Substitutions in an antibody Fv designed against 8-oxo-dGTP diphosphatase

The target was 8-oxo-dGTP diphosphatase from Spirochaetaceae.

Target sequence: MPKSVAGIIKKDQKFLLGKRKPGGSIGGKWEFPGGKVESKESLEDALKREFLEELDVEIEVNKFIVMKDFSTNGHKFKLYAFYIDLKSDNIKYNEHDKFDYFTIDEIKKLGDNFADSDKLLLEHL

Starting Fv, with its heavy chain (HC) and light chain (LC) each numbered sequentially: VH: DVQLQQSGAELVRPGASVKLSCKASGYSSTFRALHWVKQTPVHGLEWIGAIFRYPGSTAYSQKFKGKATKTADKSSSTAYMELRSLTSEDSAVYYCTIFDLNKDAWIYWGQGTLVTVSS VL: DIVMTQSPKSMSMSVGERVTLSCKASENIDDDVSWYQQKPEQSPKLLIYGASTRATGVPDRFTGSGSATDFTLTLSSVQAEDLADYYCGQDFDSTNTFGAGTKLELK

All structures and outcomes described here were predicted by a model, and none was measured experimentally.

Trial 1. HC T30R, HC L101Y and LC S94T together were predicted to bind much worse than the starting design, which remained the parent sequence. HC L101, in CDR-H3, had rested against target L43, F64 and Y80, with a backbone hydrogen bond to target K3. LC S94 had hydrogen-bonded to target D69, while HC T30 only grazed the surface around target F64. The variant could not be placed reliably on the target. Tyrosine may have been too bulky for the leucine's site, but no single substitution could be blamed.

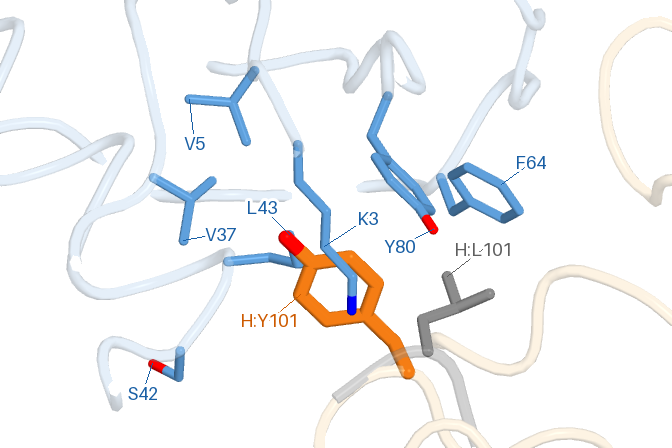
HC L101Y laid onto the earlier design's pose near target K3, L43, F64 and Y80, with the old side chain gray, the new one orange and target residues blue. Each close-up shows one of several predicted models, with close polar atoms joined by dashes; some don't hold up in repeat predictions, and the text doesn't count them.

Trial 2. LC S94A, in CDR-L3, was computed to be strongly unfavorable and was discarded. Serine had hydrogen-bonded to target D69 through both backbone and side chain, whereas alanine kept only the backbone bond. A hydroxyl is a good donor to a carboxylate, and its removal probably left the aspartate without an important partner.

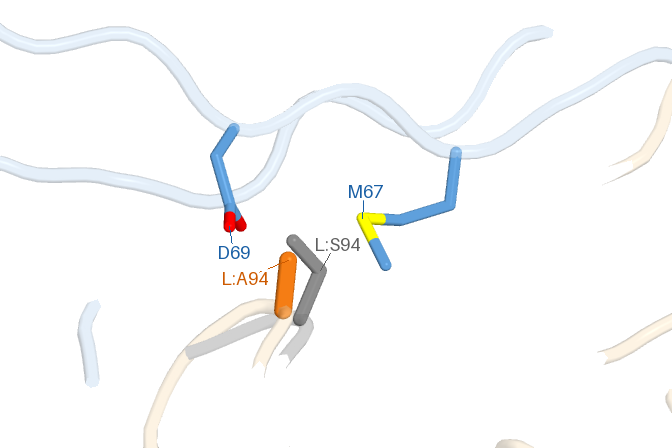
LC S94A with target M67 and D69.

Trial 3. With HC Y54F, HC L101I and LC F92Y, the modelled interaction became far weaker, and the parent sequence was kept. HC I101 retained the nonpolar contacts with target L43, F64 and Y80 and reached target F82, but lacked the backbone bond to target K3. HC F54 lay against target K63, whereas the tyrosine had brushed target I65 and H124. LC Y92 covered target M1 as phenylalanine had. Branching close to the backbone may have disturbed CDR-H3, although the combination left the cause unresolved.

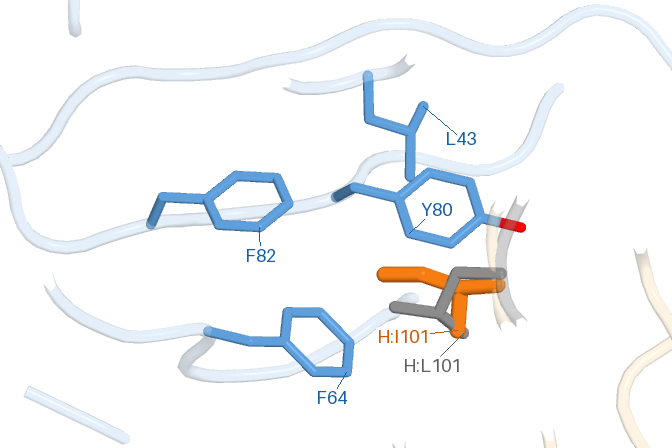
HC L101I with target L43, F64, Y80 and F82.

Trial 4. HC F31W, in CDR-H1, was expected to hurt binding severely and was not retained. The phenylalanine had nestled between target L43 and E44, on a helix, and target V61 and F82, on strands. Tryptophan held no stable contact with the target, and a new contact between HC P55 and target H124 did not compensate. This largely hydrophobic site apparently accommodated a phenyl ring but not the larger indole.

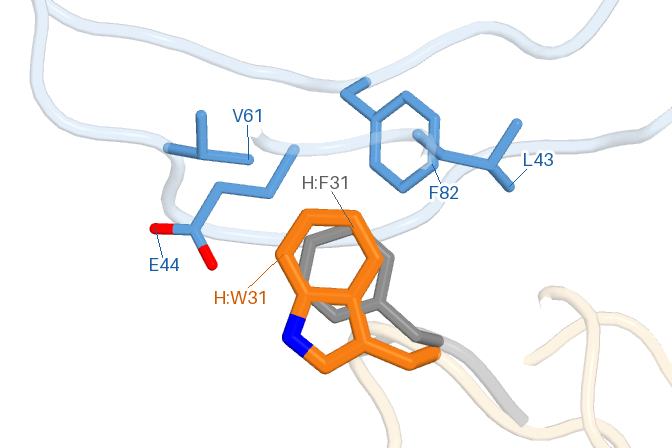
HC F31W with target L43, E44, V61 and F82.

Trial 5. LC D91T, in CDR-L3, was predicted to bind better and became part of the parent sequence. Threonine preserved the backbone hydrogen bond to target K78 but gave up the aspartate's salt bridge to it. Elsewhere, HC P55 settled against target H124, and LC S94 lost its backbone bond to target D69 while keeping the side-chain bond. These contacts did not readily explain the gain. Possibly the salt bridge had not repaid the cost of stripping water from a carboxylate.

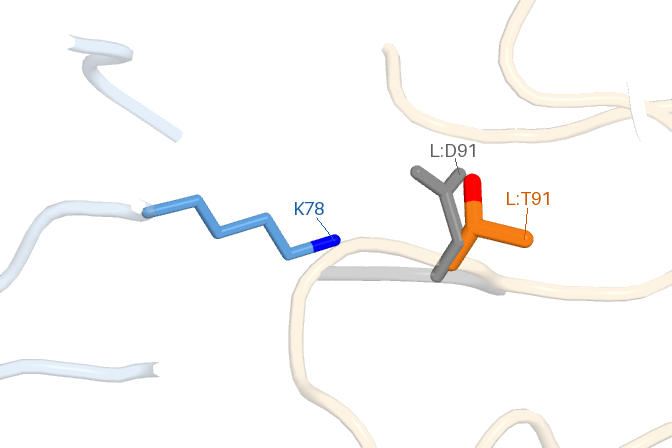
LC D91T with target K78.

Trial 6. The pair HC R32I and HC F52Y was superior by the score, and both were carried forward. HC residue 32 made only glancing contact with target F64 before and after. In CDR-H2, HC Y52 lay on target F64 and V66 just as phenylalanine had, keeping an aromatic ring on this hydrophobic strand. Removing a positive charge near a lysine-rich surface might have helped, as might the added hydroxyl, but the unchanged contacts distinguished neither possibility.

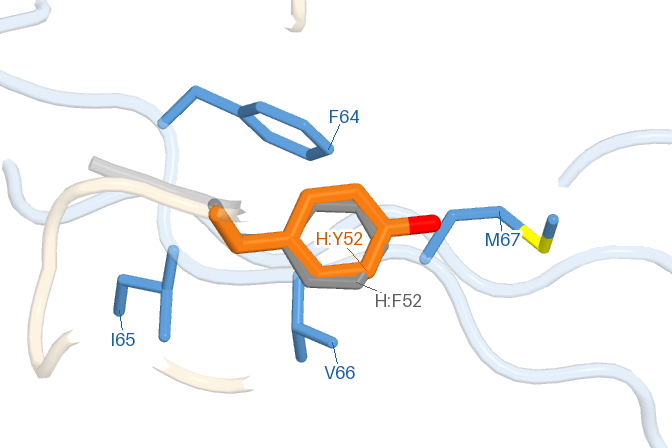
HC F52Y with target F64, I65, V66 and M67.

Trial 7. Combining HC T30P, HC N102Y and LC F92R was computed to be highly unfavorable, so all were dropped. HC N102 had contacted target S42 and hydrogen-bonded to the backbone of target L43. LC F92 had covered target M1, with a backbone bond to target K78, and HC T30 had skimmed target V61 to F64 and F82. No dependable pose emerged for the variant. Proline could have distorted CDR-H1, tyrosine could have crowded the end of the target helix, or arginine could have been repelled by target K78.

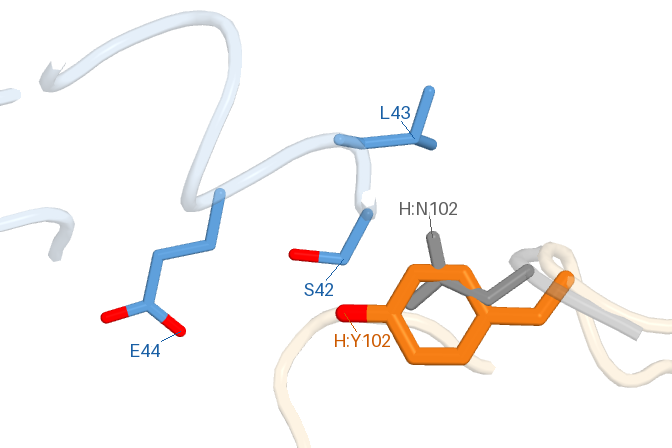
HC N102Y with target S42, L43 and E44.

Trial 8. HC N102S, in CDR-H3, was predicted to bind far worse, and asparagine was retained. Serine still touched target S42 and still bonded to the backbone of target L43, but the distant hydrogen bond from HC S57 to target H124 disappeared. The local contacts thus did not account for the loss. One inference was that the shorter side chain reached its partner only through a shift of the whole Fv.

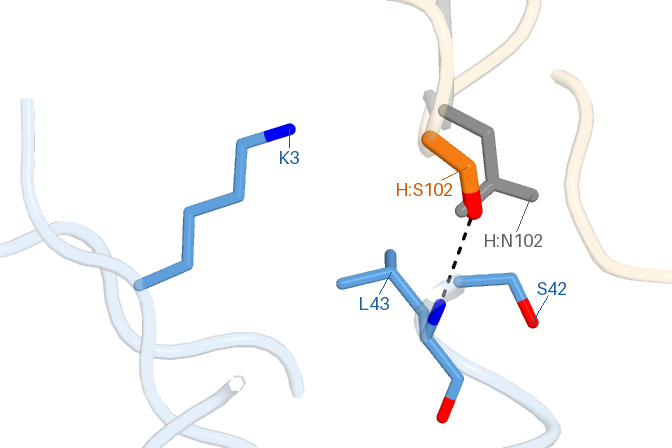
HC N102S with target K3, S42 and L43.

Trial 9. HC T30E, in CDR-H1, left the modelled interaction essentially unchanged and was not adopted. Where threonine had made only light contact, glutamate lay along target N62 and K63 and hydrogen-bonded to the backbone of target F64. The cost of desolvating and immobilizing a long, charged side chain may have cancelled the benefit of these contacts.

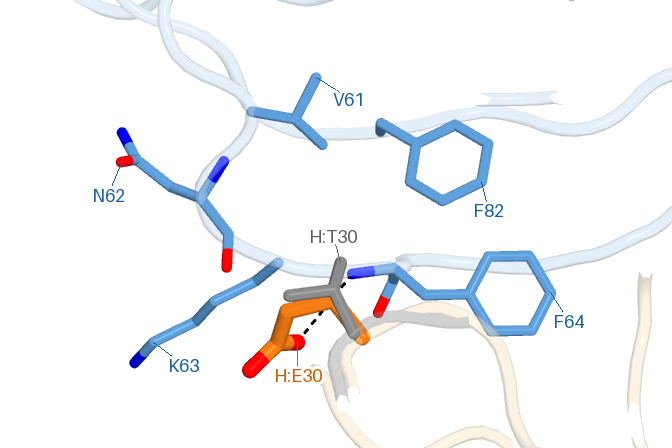
HC T30E with target V61, N62, K63, F64 and F82.

Trial 10. LC D30E, in CDR-L1, was about equivalent by the score, and the parent sequence stood. Both aspartate and glutamate hydrogen-bonded to the backbone of target M1. The target's N-terminal loop seemed able to accept either length of acidic side chain.

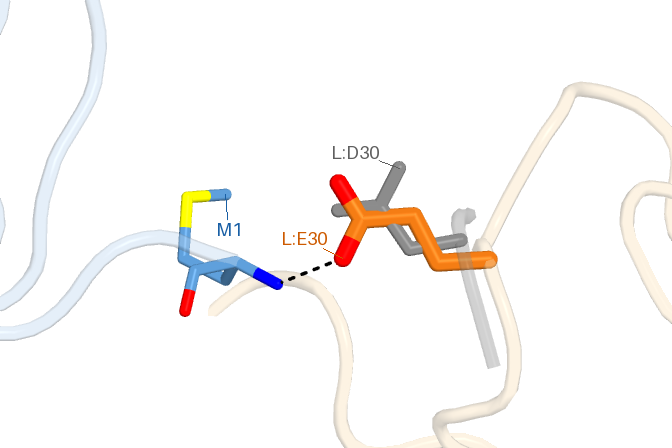
LC D30E with target M1.

Trial 11. LC F92Y alone was computed to be neutral, so phenylalanine stayed. Tyrosine reproduced both the packing against target M1 and the backbone bond to target K78, and its hydroxyl found no partner on the target. This tolerance suggested that the loss in trial 3 arose from the HC substitutions, although the parent sequence had since changed.

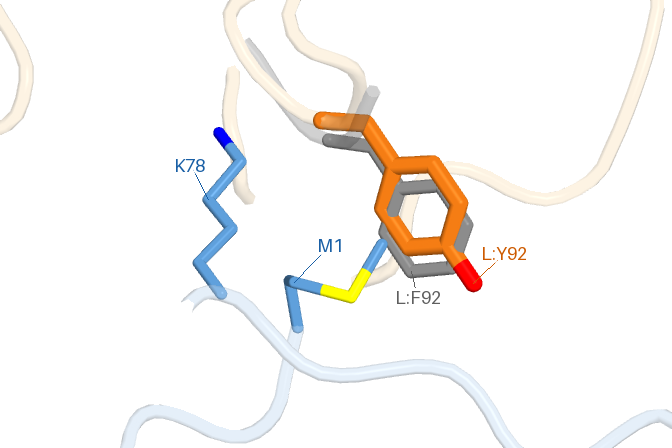
LC F92Y with target M1 and K78.

Trial 12. With HC T30N, HC A33V and HC P55S, the modelled interaction grew stronger, and all three entered the parent sequence. HC N30 replaced threonine's loose contacts by resting on target N62 and hydrogen-bonding to its backbone. HC V33 pressed against target F64, which alanine had scarcely reached. HC S55 exchanged proline's contact with target H124 for packing against target I65 and a hydrogen bond to its backbone. Compact polar residues plausibly suited the exposed backbone here, and valine the adjacent aromatic ring, but their individual contributions were not separated.

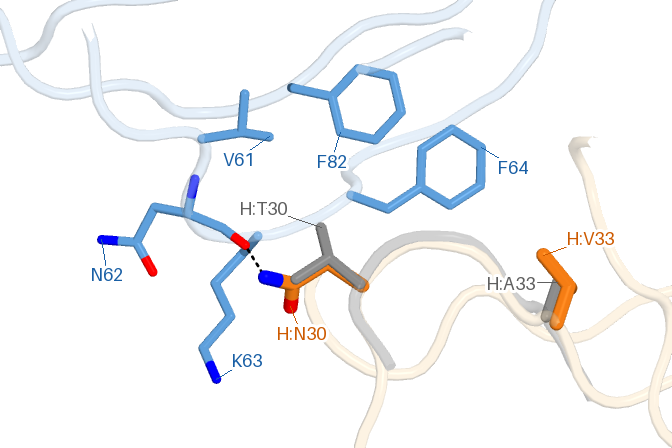
HC T30N and HC A33V with target V61, N62, K63, F64 and F82.

Trial 13. HC S55F, in CDR-H2, was expected to hurt binding and was set aside. Phenylalanine spread over target K63, I65 and Y83 but forfeited serine's hydrogen bond to the backbone of target I65. At this position, satisfying a polar backbone group appeared to be worth more than broader nonpolar contact.

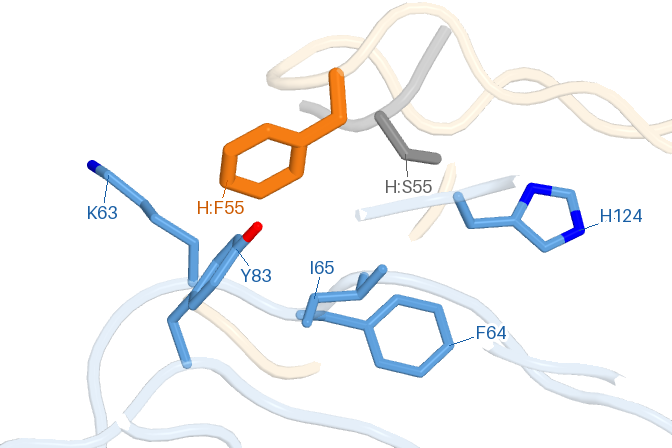
HC S55F with target K63, F64, I65, Y83 and H124.

Trial 14. HC V33P together with HC Y52W was far inferior by the score, and neither was kept. HC W52 still lay on target F64 and V66, but HC P33 lost valine's steady contact with target F64. Nearby, HC F31 lost contact with target L43 and E44. Either proline's backbone constraint or tryptophan's bulk could have displaced CDR-H1, and the partial unseating of HC F31 recalled the loss in trial 4.

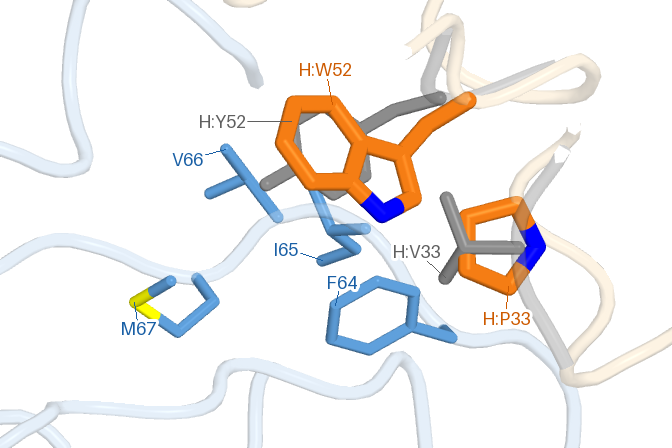
HC Y52W and HC V33P with target F64, I65, V66 and M67.

The best design overall came from trial 12 and carried HC T30N, R32I, A33V, F52Y and P55S with LC D91T. It was predicted to bind far better than the starting design, and its interface was modelled with confidence.

Final sequence: VH: DVQLQQSGAELVRPGASVKLSCKASGYSSNFIVLHWVKQTPVHGLEWIGAIYRYSGSTAYSQKFKGKATKTADKSSSTAYMELRSLTSEDSAVYYCTIFDLNKDAWIYWGQGTLVTVSS VL: DIVMTQSPKSMSMSVGERVTLSCKASENIDDDVSWYQQKPEQSPKLLIYGASTRATGVPDRFTGSGSATDFTLTLSSVQAEDLADYYCGQTFDSTNTFGAGTKLELK

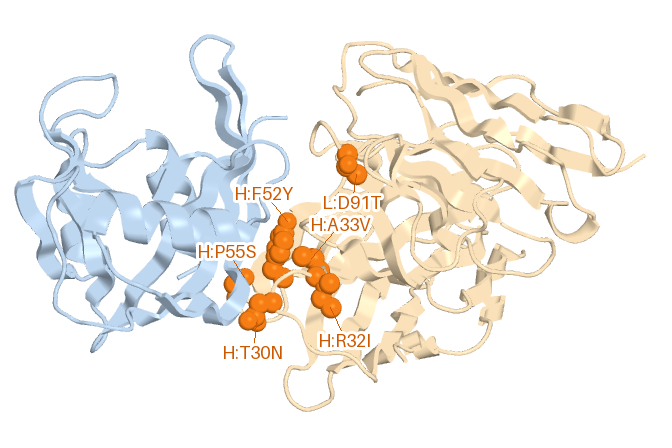
The whole final complex, with the target pale blue, the binder pale orange and side chains that differ from the start shown as orange spheres.

For this target, the predictions favored closely fitted hydrophobic side chains on the surface formed by target L43, V61, F64, V66, Y80 and F82. These were phenylalanine at HC 31, valine at HC 33, tyrosine at HC 52 and leucine at HC 101, although only HC 31 was tested in isolation. Around them, the predictions favored compact hydrogen-bonding residues: serine at LC 94 for target D69, asparagine at HC 102 and serine at HC 55 for the backbones of target L43 and I65, and, less certainly, asparagine at HC 30 for that of target N62. Neutral threonine was preferred to aspartate at LC 91, beside target K78. Near target M1, either acidic residue served at LC 30, and either phenylalanine or tyrosine at LC 92. The salt bridge from HC D104 to target K3 and the bonds from HC S57 to target H124 and LC D32 to target M1 were present in the final design, but those positions were never varied.

The predictions disfavored enlarging HC F31 or HC S55, shortening HC N102 and removing the hydroxyl of LC S94. Prolines in CDR-H1, tryptophan at HC 52 and replacements of HC L101 also appeared in poorly scoring variants, though only alongside other substitutions. Additional contacts alone were no guarantee of better predicted binding.